Scientist: An arginine stands in a loop at the binding site of our target, a phospholipase A2 domain-containing protein from Microvirga.

The target sequence is MFHGNWCGAGDADRASPIDALDRACRAHDLCYERHGRGACLCDKAILETTATLVKSPEVPEAVRSKAATVNSLFSAALCTETAKIPR

The starting nanobody is QVQLVESGGGLVQAGDSLTLSCAASGRTSSIALVGWFRQHPGKEREFVASILRSSGSTYYADSVKGRFTISRDDVKNMVYLQMNSLKPEDTAVYYCAAFIIRRGSGTFPFDVYWGQGTQVTVSS

Here is the predicted structure of the unmutated complex.
């Protein structure tokens, strides 16, 4: 687990998120459940949320740094559009 | 599947510079991001810097911004951390980490692989 209860590979327990970054990871995980793994709309949402967290002075620096890591990773991830033309 | 080896640590004086190296081997084409982390005695690992393999975009912790520079050599599969104006507070074990895109089960699509670390000691 990279951060909290929802940011990482070990998500067998659906515990309450511990902070704003963990809430963003939960929203992304649930978005994949609705739209499919790799869905671009889900990745765009977590990119926007983590970019906001990085700039938020009320968020502890340790959390802002992890949000920046998540933002960087999803900016590199290939995603799948829900378009009529599959890739 | 990815192995990371850090090198370049040592004992230096405050104000000195030092360059850390991270050599990656194995399935290195899968690496999406390389980060440097450090662990002070008795504390959890903390983020230092990262570089995105696709674009070269970098991010730095506030405590090192302006003093540390992360860079890469994709041909040699190396990532470097140039540390300038070192302070005693920079004393830690430094780890590189490779974040690899994973398309398996679960909801978070990245795995993390860690090196064994290299000690940096900055005396006052």
């Amino acid at each position: 687990m990279f951060h909290g209860n929802w940011c990482g590979a070990g998500d067998a327990d659906r515990a309450s998120p511990i902070d704003a970054l963990d809430r963003a990871c939960r929203a992304h995980d649930l978005c994949y459940e609705r739209h499919g793994r790799g869905a671009c709309l889900c990745d765009k949402a977590i990119l926007e949320t983590t970019a906001t967290l990085v700039k938020s002075p009320e968020v502890p620096e340790a959390v802002r740094s992890k949000a920046a890591t998540v933002n960087s990773l999803f900016s590199a991830a290939l995603c799948t559009e829900t378009a009529k033309i599959p890739r | 599947q990815v192995q990371l080896v850090e090198s370049g640590g040592g004992l230096v004086q405050a104000g000195d510079s030092l360059t850390l190296s991270c050599a990656a081997s194995g399935r290195t084409s899968s690496i999406a991001l390389v980060g440097w982390f450090r662990q002070h005695p008795g504390k959890e690992r903390e983020f230092v810097a990262s570089i995105l393999r696709s674009s070269g975009s970098t991010y730095y912790a506030d405590s090192v911004k302006g003093r540390f520079t992360i860079s890469r050599d994709d041909v040699k599969n190396m990532v470097y951390l140039q540390m300038n104006s070192l302070k005693p507070e920079d004393t830690a074990v430094y780890y590189c980490a490779a974040f690899i895109i994973r398309r398996g089960s679960g909801t978070f699509p990245f795995d993390v692989y860690w090196g064994q670390g290299t000690q940096v000691t900055v005396s006052s």

Where do they meet?

Colleague: Every structure and outcome here is a computer prediction, with nothing measured at the bench. Numbering runs sequentially along each chain. The binder's CDR3 reaches that arginine, Arg37, through the backbone of Gly106, while its Phe99, Phe108 and Phe110 cover a hydrophobic target patch around Leu73 and Phe74.

Scientist: Say whether the step L52F/F110W raises predicted binding.

Colleague: It doesn't; it lowers it. Originally, the binder's CDR2 residue Leu52 rests against target Ser72, and Phe110 against target Leu73 and Phe74. Larger rings may crowd these spots, but no reliable pose emerges to show that.

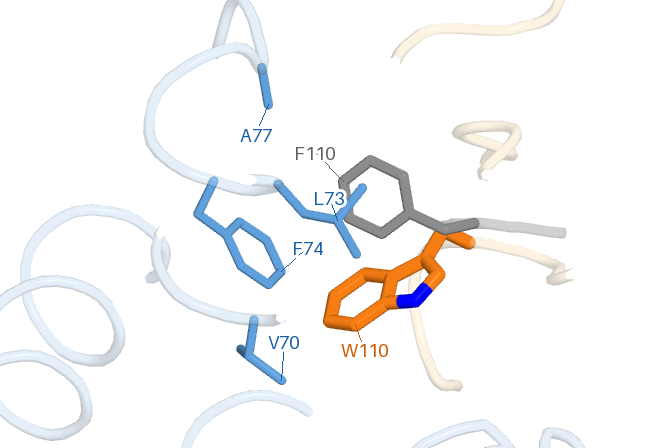
F110W beside target Leu73 and Phe74, with the old side chain gray, the new one orange and target residues blue. Here and below, any dashes link polar atoms that lie close in one sampled model; only those that persist from model to model count as bonds in the text.

Scientist: Suppose I claim L52Y/R102K would impair recognition of the target. True?

Colleague: True, predicted recognition is impaired. Another aromatic replaces Leu52, and lysine keeps the charge of Arg102, a CDR3 residue grazing target Ala9. The complex is too uncertain to blame either.

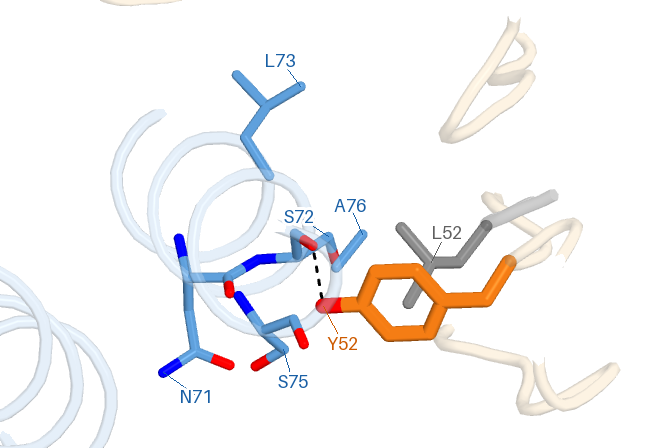
L52Y near target Ser72, Leu73 and Ala76.

Scientist: Is F99L/F108W expected to enhance or reduce affinity?

Colleague: It is expected to reduce it. The binder's Phe99 lies on target Phe2, Thr69 and Leu73, and Phe108 on target Cys7, Gly8 and Phe74. Shrinking one and enlarging the other could spoil the fit, though the new placement is unresolved.

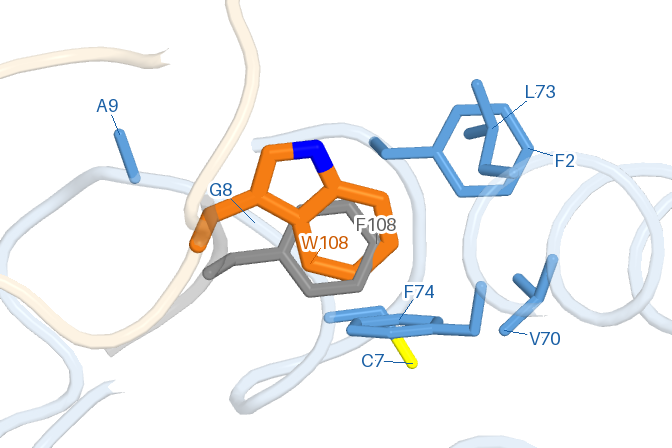
F108W near target Cys7, Gly8 and Phe74.

Scientist: Does I101L/G104L raise predicted binding?

Colleague: It doesn't; binding is about flat. In CDR3, Leu101 settles on target Ala77, which isoleucine only brushed, while Leu104, like the glycine, hardly reaches the target. Binder Arg103 gains a salt bridge to target Asp43, but Gly106 loses its hydrogen bond to target Arg37, perhaps an even trade.

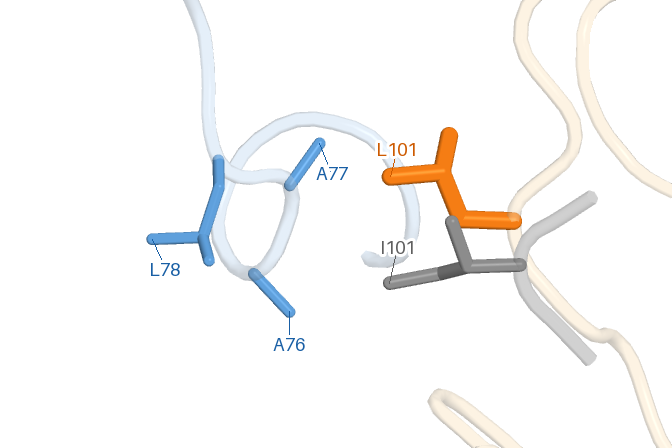
I101L beside target Ala76, Ala77 and Leu78.

Scientist: Would L33M/F108Y impair recognition?

Colleague: The prediction says it would. Leu33 in CDR1, which contacts target Leu73, becomes more flexible, and the ring at 108 gains a polar hydroxyl. With no trustworthy pose, the cause stays open, and the starting nanobody remains the best design so far.

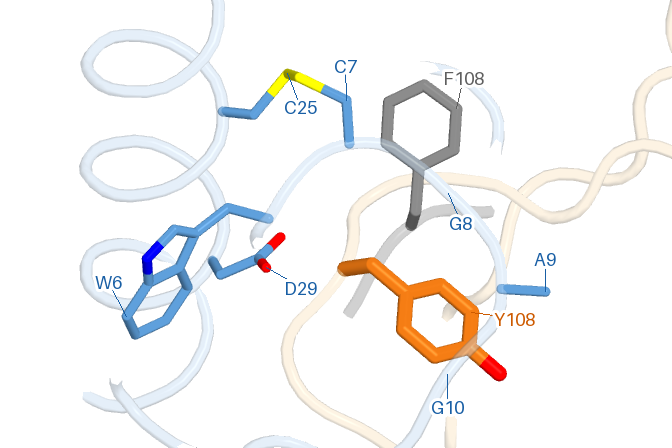
F108Y near target Cys7, Gly8 and Asp29.

Scientist: Should we expect P109S to enhance or reduce affinity?

Colleague: We expect it to enhance affinity. The binder's proline leans on target Phe74 but cannot donate hydrogen bonds. Serine bonds to target His28 and Asp29, reaching the latter through its backbone too, and sits against target Tyr32. Satisfying those polar groups plausibly outweighs the loss of binder Asp62's salt bridge to target Arg64. This substitution is carried forward.

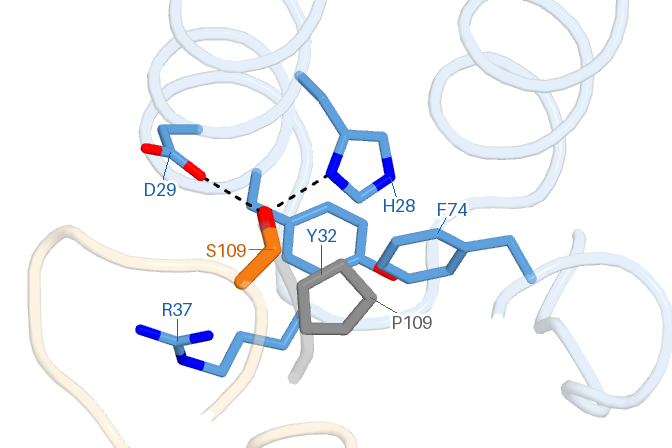
P109S among target His28, Asp29, Tyr32 and Phe74, with the old binder laid onto the new pose.

Scientist: Say whether adding R103Y/F108G raises predicted binding.

Colleague: It does. Binder Arg103 only skims target Arg37, a like charge, whereas tyrosine lies against target Leu78 and hydrogen-bonds to its backbone. Glycine gives up Phe108's packing, by now along the target loop from Trp6 to Ala12, but keeps the backbone bond to Arg37. Binder Thr107 gains a bond to the backbone of target Gly10, suggesting a closer fit. The credit can't be divided here, and both substitutions stay.

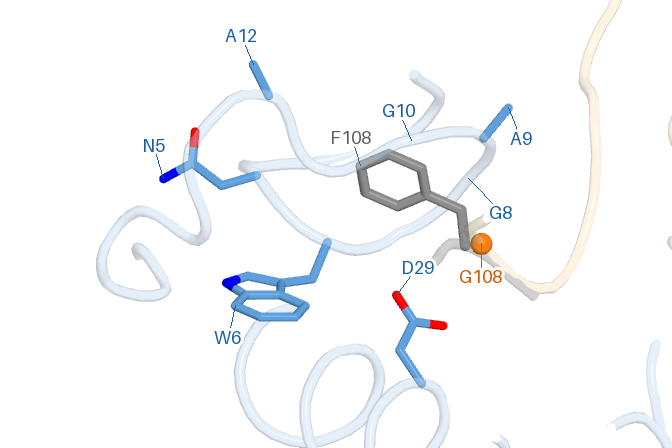
F108G along target Trp6, Gly8, Ala9, Gly10 and Ala12.

Scientist: V34A/R102N would impair recognition. True?

Colleague: Not true; predicted recognition stays about steady. Binder position 34 has no lasting target contact either way. Asn102 loses arginine's packing on target Ala9 but retains the backbone bond to target Arg37, which needs no particular side chain. Neither is kept.

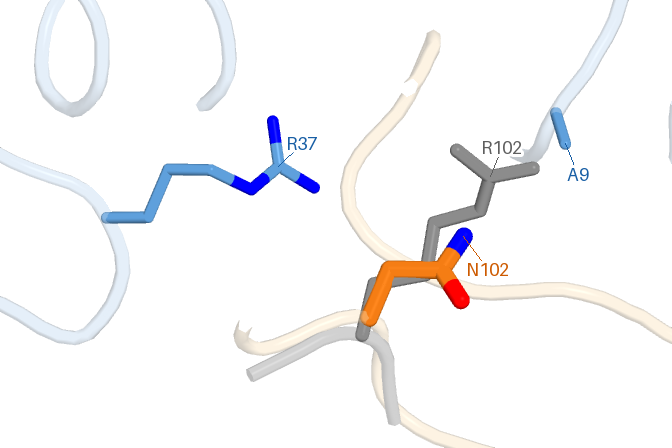
R102N beside target Ala9 and Arg37.

Scientist: Is Y103M expected to enhance or reduce affinity?

Colleague: Neither. Methionine loses both the packing and the hydrogen bond at target Leu78, and just grazes Arg37. Binder Tyr59 picks up target Ser65, which might compensate. Tyrosine stays, though its contacts seem dispensable.

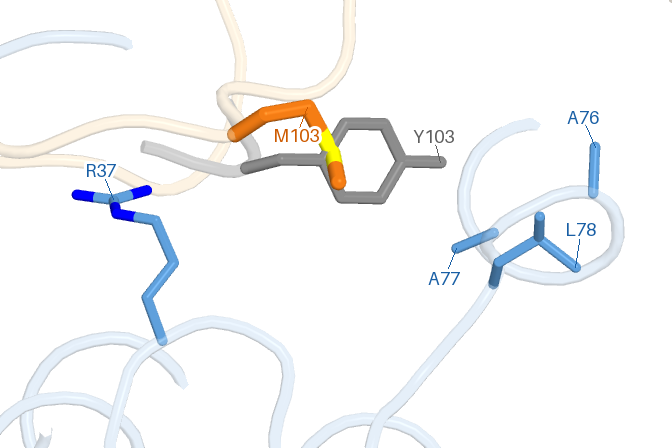
Y103M near target Arg37 and Leu78.

Scientist: Does A32K/T107S raise predicted binding?

Colleague: It does. In CDR1, Ala32 scarcely reaches target Leu73, while lysine packs there, presumably using its hydrocarbon stem. Ser107 sheds threonine's methyl and keeps the hydrogen bond to target Gly10's backbone. Binder Tyr59 also meets target Ser65. Neither substitution is isolated, and together they give the best design so far.

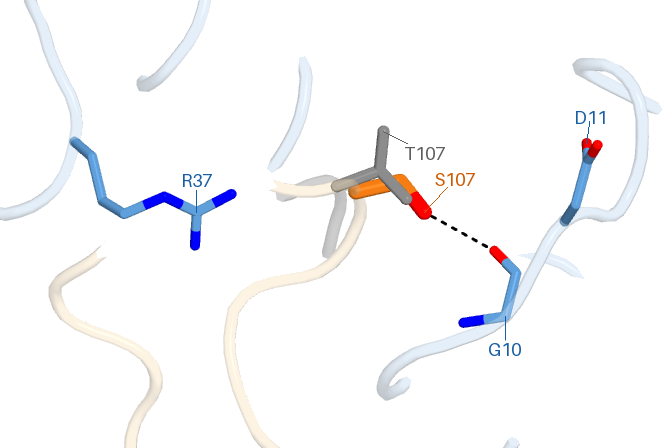
T107S beside target Gly10, Asp11 and Arg37.

Scientist: Is it true that S54N/G106P would impair recognition?

Colleague: True, as modelled. Binder position 54, in CDR2, remains on the fringe of target Ala76. Proline at 106 loses glycine's backbone bond to target Arg37, and binder Gly104 loses its bond there too. A rigid ring may distort this turn.

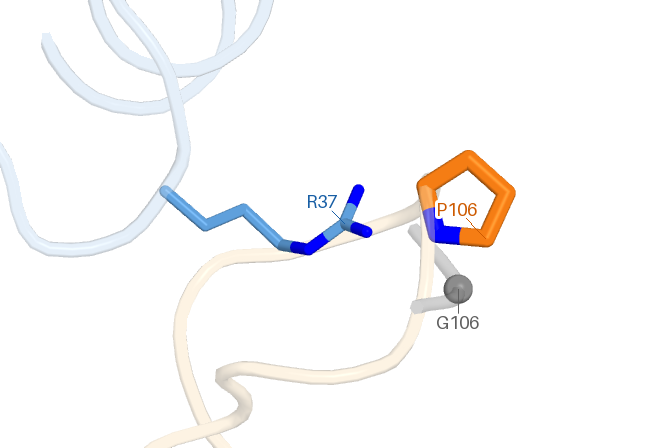
G106P beside target Arg37.

Scientist: Which way is L33G/Y103R expected to move affinity?

Colleague: Sharply down. Glycine strips away the binder's Leu33 packing on target Ser72 and Leu73, and neighboring Lys32 loses Leu73 as well. Arg103 abandons target Leu78 and puts a positive charge near target Arg37. Lost hydrophobic cover and repulsion could both contribute.

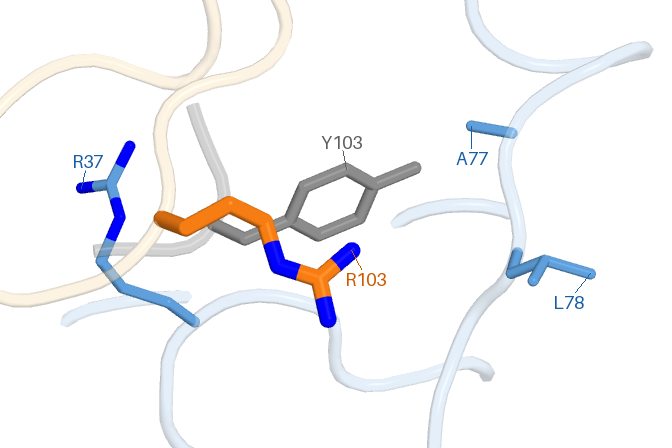
Y103R near target Arg37, Ala77 and Leu78.

Scientist: Say whether G108W raises predicted binding.

Colleague: It doesn't; it lowers it greatly. Tryptophan keeps the backbone bond to target Arg37 and adds packing on target Gly8 and Ala9, while binder Ser109 leaves target Phe74 and bonds to Asp29. The contacts alone don't explain so large a drop. I infer that bulk here strains the loop's fit.

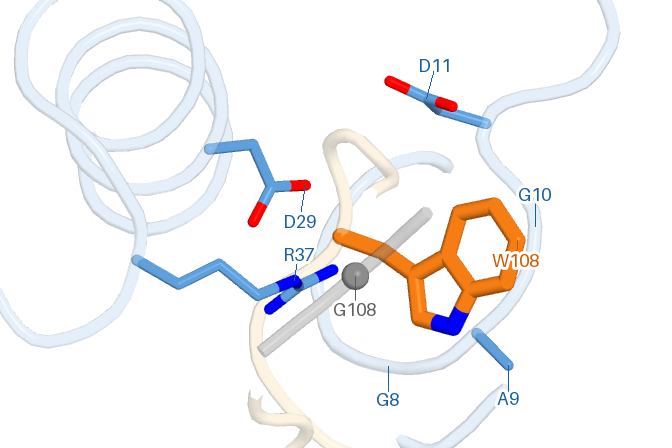
G108W beside target Gly8, Ala9 and Arg37.

Scientist: L33I/Y103K would impair recognition. True?

Colleague: True, predicted recognition suffers. Isoleucine preserves the binder's contacts with target Ser72 and Leu73, while lysine leaves target Leu78 and lies near Arg37. Since neutral methionine is tolerated at 103, charge is a suspect, although isoleucine's different branching could matter too.

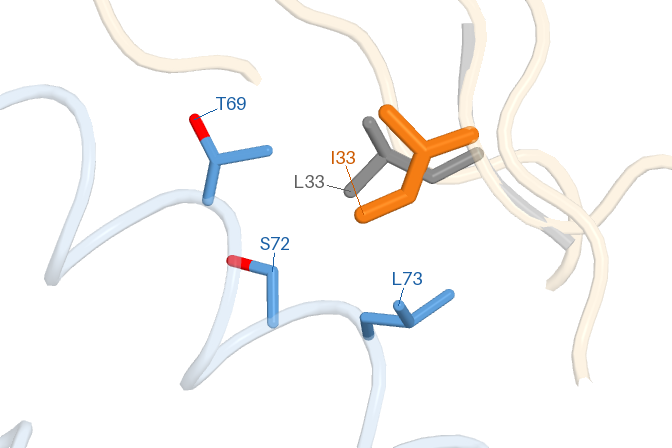
L33I against target Thr69, Ser72 and Leu73.

Scientist: Is I101V/Y103F expected to enhance or reduce affinity?

Colleague: To reduce it. The binder's Ile101 spans target Leu73 and Ala77, but the shorter valine reaches only Leu73. Phenylalanine lacks the hydroxyl and loses target Leu78, and binder Arg102's backbone bond to target Arg37 disappears. Given methionine's result, losing Leu78 is unlikely to be the whole explanation.

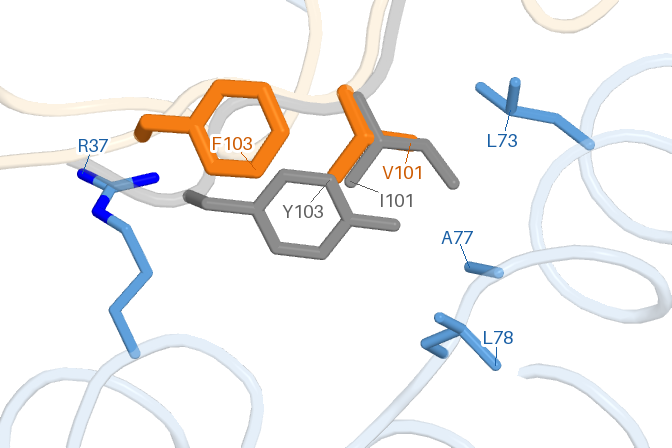
I101V and Y103F near target Arg37, Leu73, Ala77 and Leu78.

Scientist: Does F99L/V112P raise predicted binding?

Colleague: No, it lowers it a great deal. Binder Leu99 keeps target Phe2 and Leu73 but no longer reaches Thr69. Pro112 retains valine's contact with target Phe2 and adds Met1. Such modest contact changes don't account for the fall; a less filled interface or a constrained CDR3 base might.

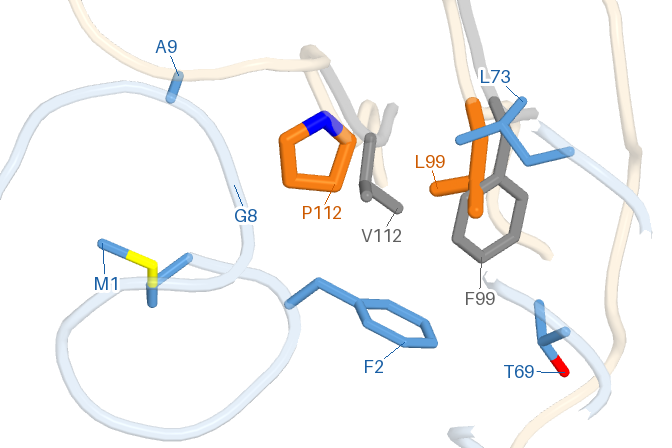
F99L and V112P near target Met1, Phe2, Thr69 and Leu73.

Scientist: Would Y103F/G108A impair recognition?

Colleague: It is predicted to. Binder Phe103 only brushes target Leu78, without tyrosine's hydrogen bond. Ala108 keeps the backbone bond to target Arg37 and presses on Gly8 and Ala9, while binder Ser109 shifts from target Phe74 to Asp29, as it does with tryptophan. Even a methyl may crowd this spot, but the paired substitution prevents certainty.

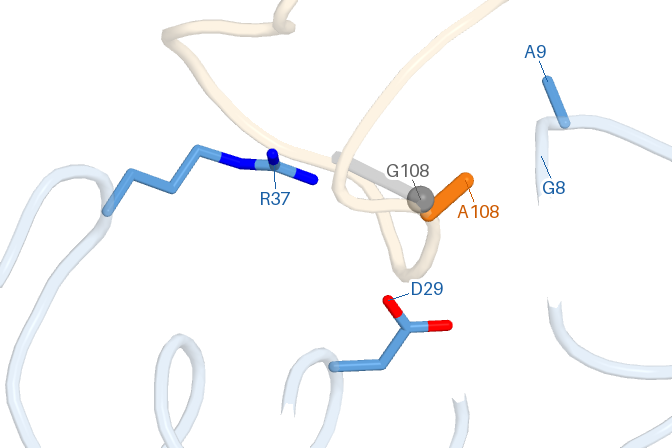
G108A beside target Gly8, Ala9, Asp29 and Arg37.

Scientist: Is I101M/S109E expected to enhance or reduce affinity?

Colleague: It is expected to reduce it severely. Binder Met101 keeps target Leu73 and trades Ala77 for Phe74. Glu109 still fits against target Tyr32 and Phe74, but loses serine's hydrogen bond to His28 and brings a negative charge beside target Asp29. That repulsion is a likely contributor.

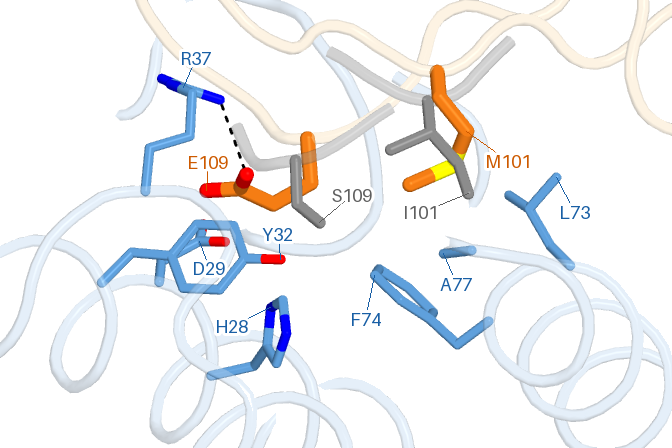
S109E and I101M near target His28, Asp29, Tyr32, Leu73 and Phe74.

Scientist: Say whether S54D/G106S raises predicted binding.

Colleague: It doesn't; it lowers it. Binder Asp54 hardly meets target Ala76, just like the serine, and Ser106 preserves the backbone bond to target Arg37. The contacts offer no explanation, though the turn may prefer glycine's flexibility.

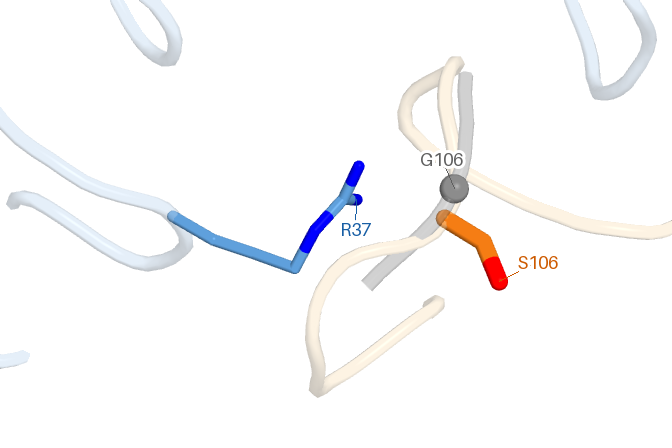
G106S beside target Arg37.

Scientist: Which design comes out best overall?

Colleague: The one carrying A32K/R103Y/T107S/F108G/P109S. Its predicted binding is far better than the starting nanobody's, with moderate confidence in the modelled interface.

Its sequence is QVQLVESGGGLVQAGDSLTLSCAASGRTSSIKLVGWFRQHPGKEREFVASILRSSGSTYYADSVKGRFTISRDDVKNMVYLQMNSLKPEDTAVYYCAAFIIRYGSGSGSFDVYWGQGTQVTVSS

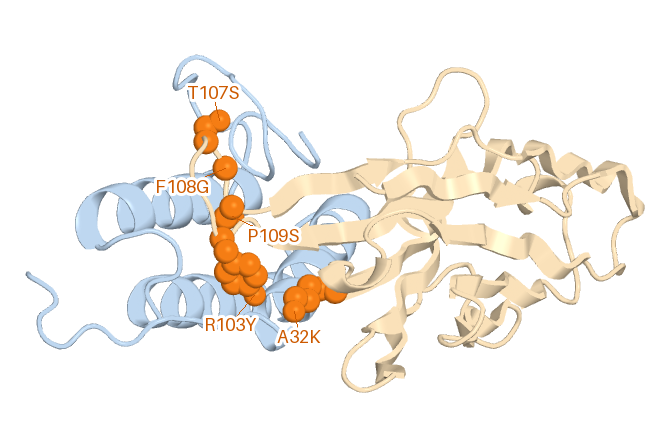
The whole final complex, with the target pale blue, the binder pale orange and side chains that differ from the start as orange spheres.

Scientist: So what does this target want from a binder?

Colleague: The predictions favor hydrophobic cover over the target's Phe2, Leu73 and Phe74, supplied by the binder's Leu33, Phe99, Ile101 and Phe110, with the stem of Lys32 alongside. They also favor a compact CDR3 turn that offers backbone hydrogen bonds to target Arg37 from positions 102, 104, 106 and 108. Glycine suits 108 and probably 106, and a small hydroxyl at 107 reaches target Gly10. Serine at 109 suits the polar spot by target His28 and Asp29, while 103 accepts a neutral tyrosine or methionine.

The clearest thing to avoid is bulk at 108. Other warnings come from paired substitutions and are less certain: an acid at 109, a positive charge or phenylalanine at 103, proline at 106 or 112, aromatics at 52, and smaller side chains at 33, 99 or 101.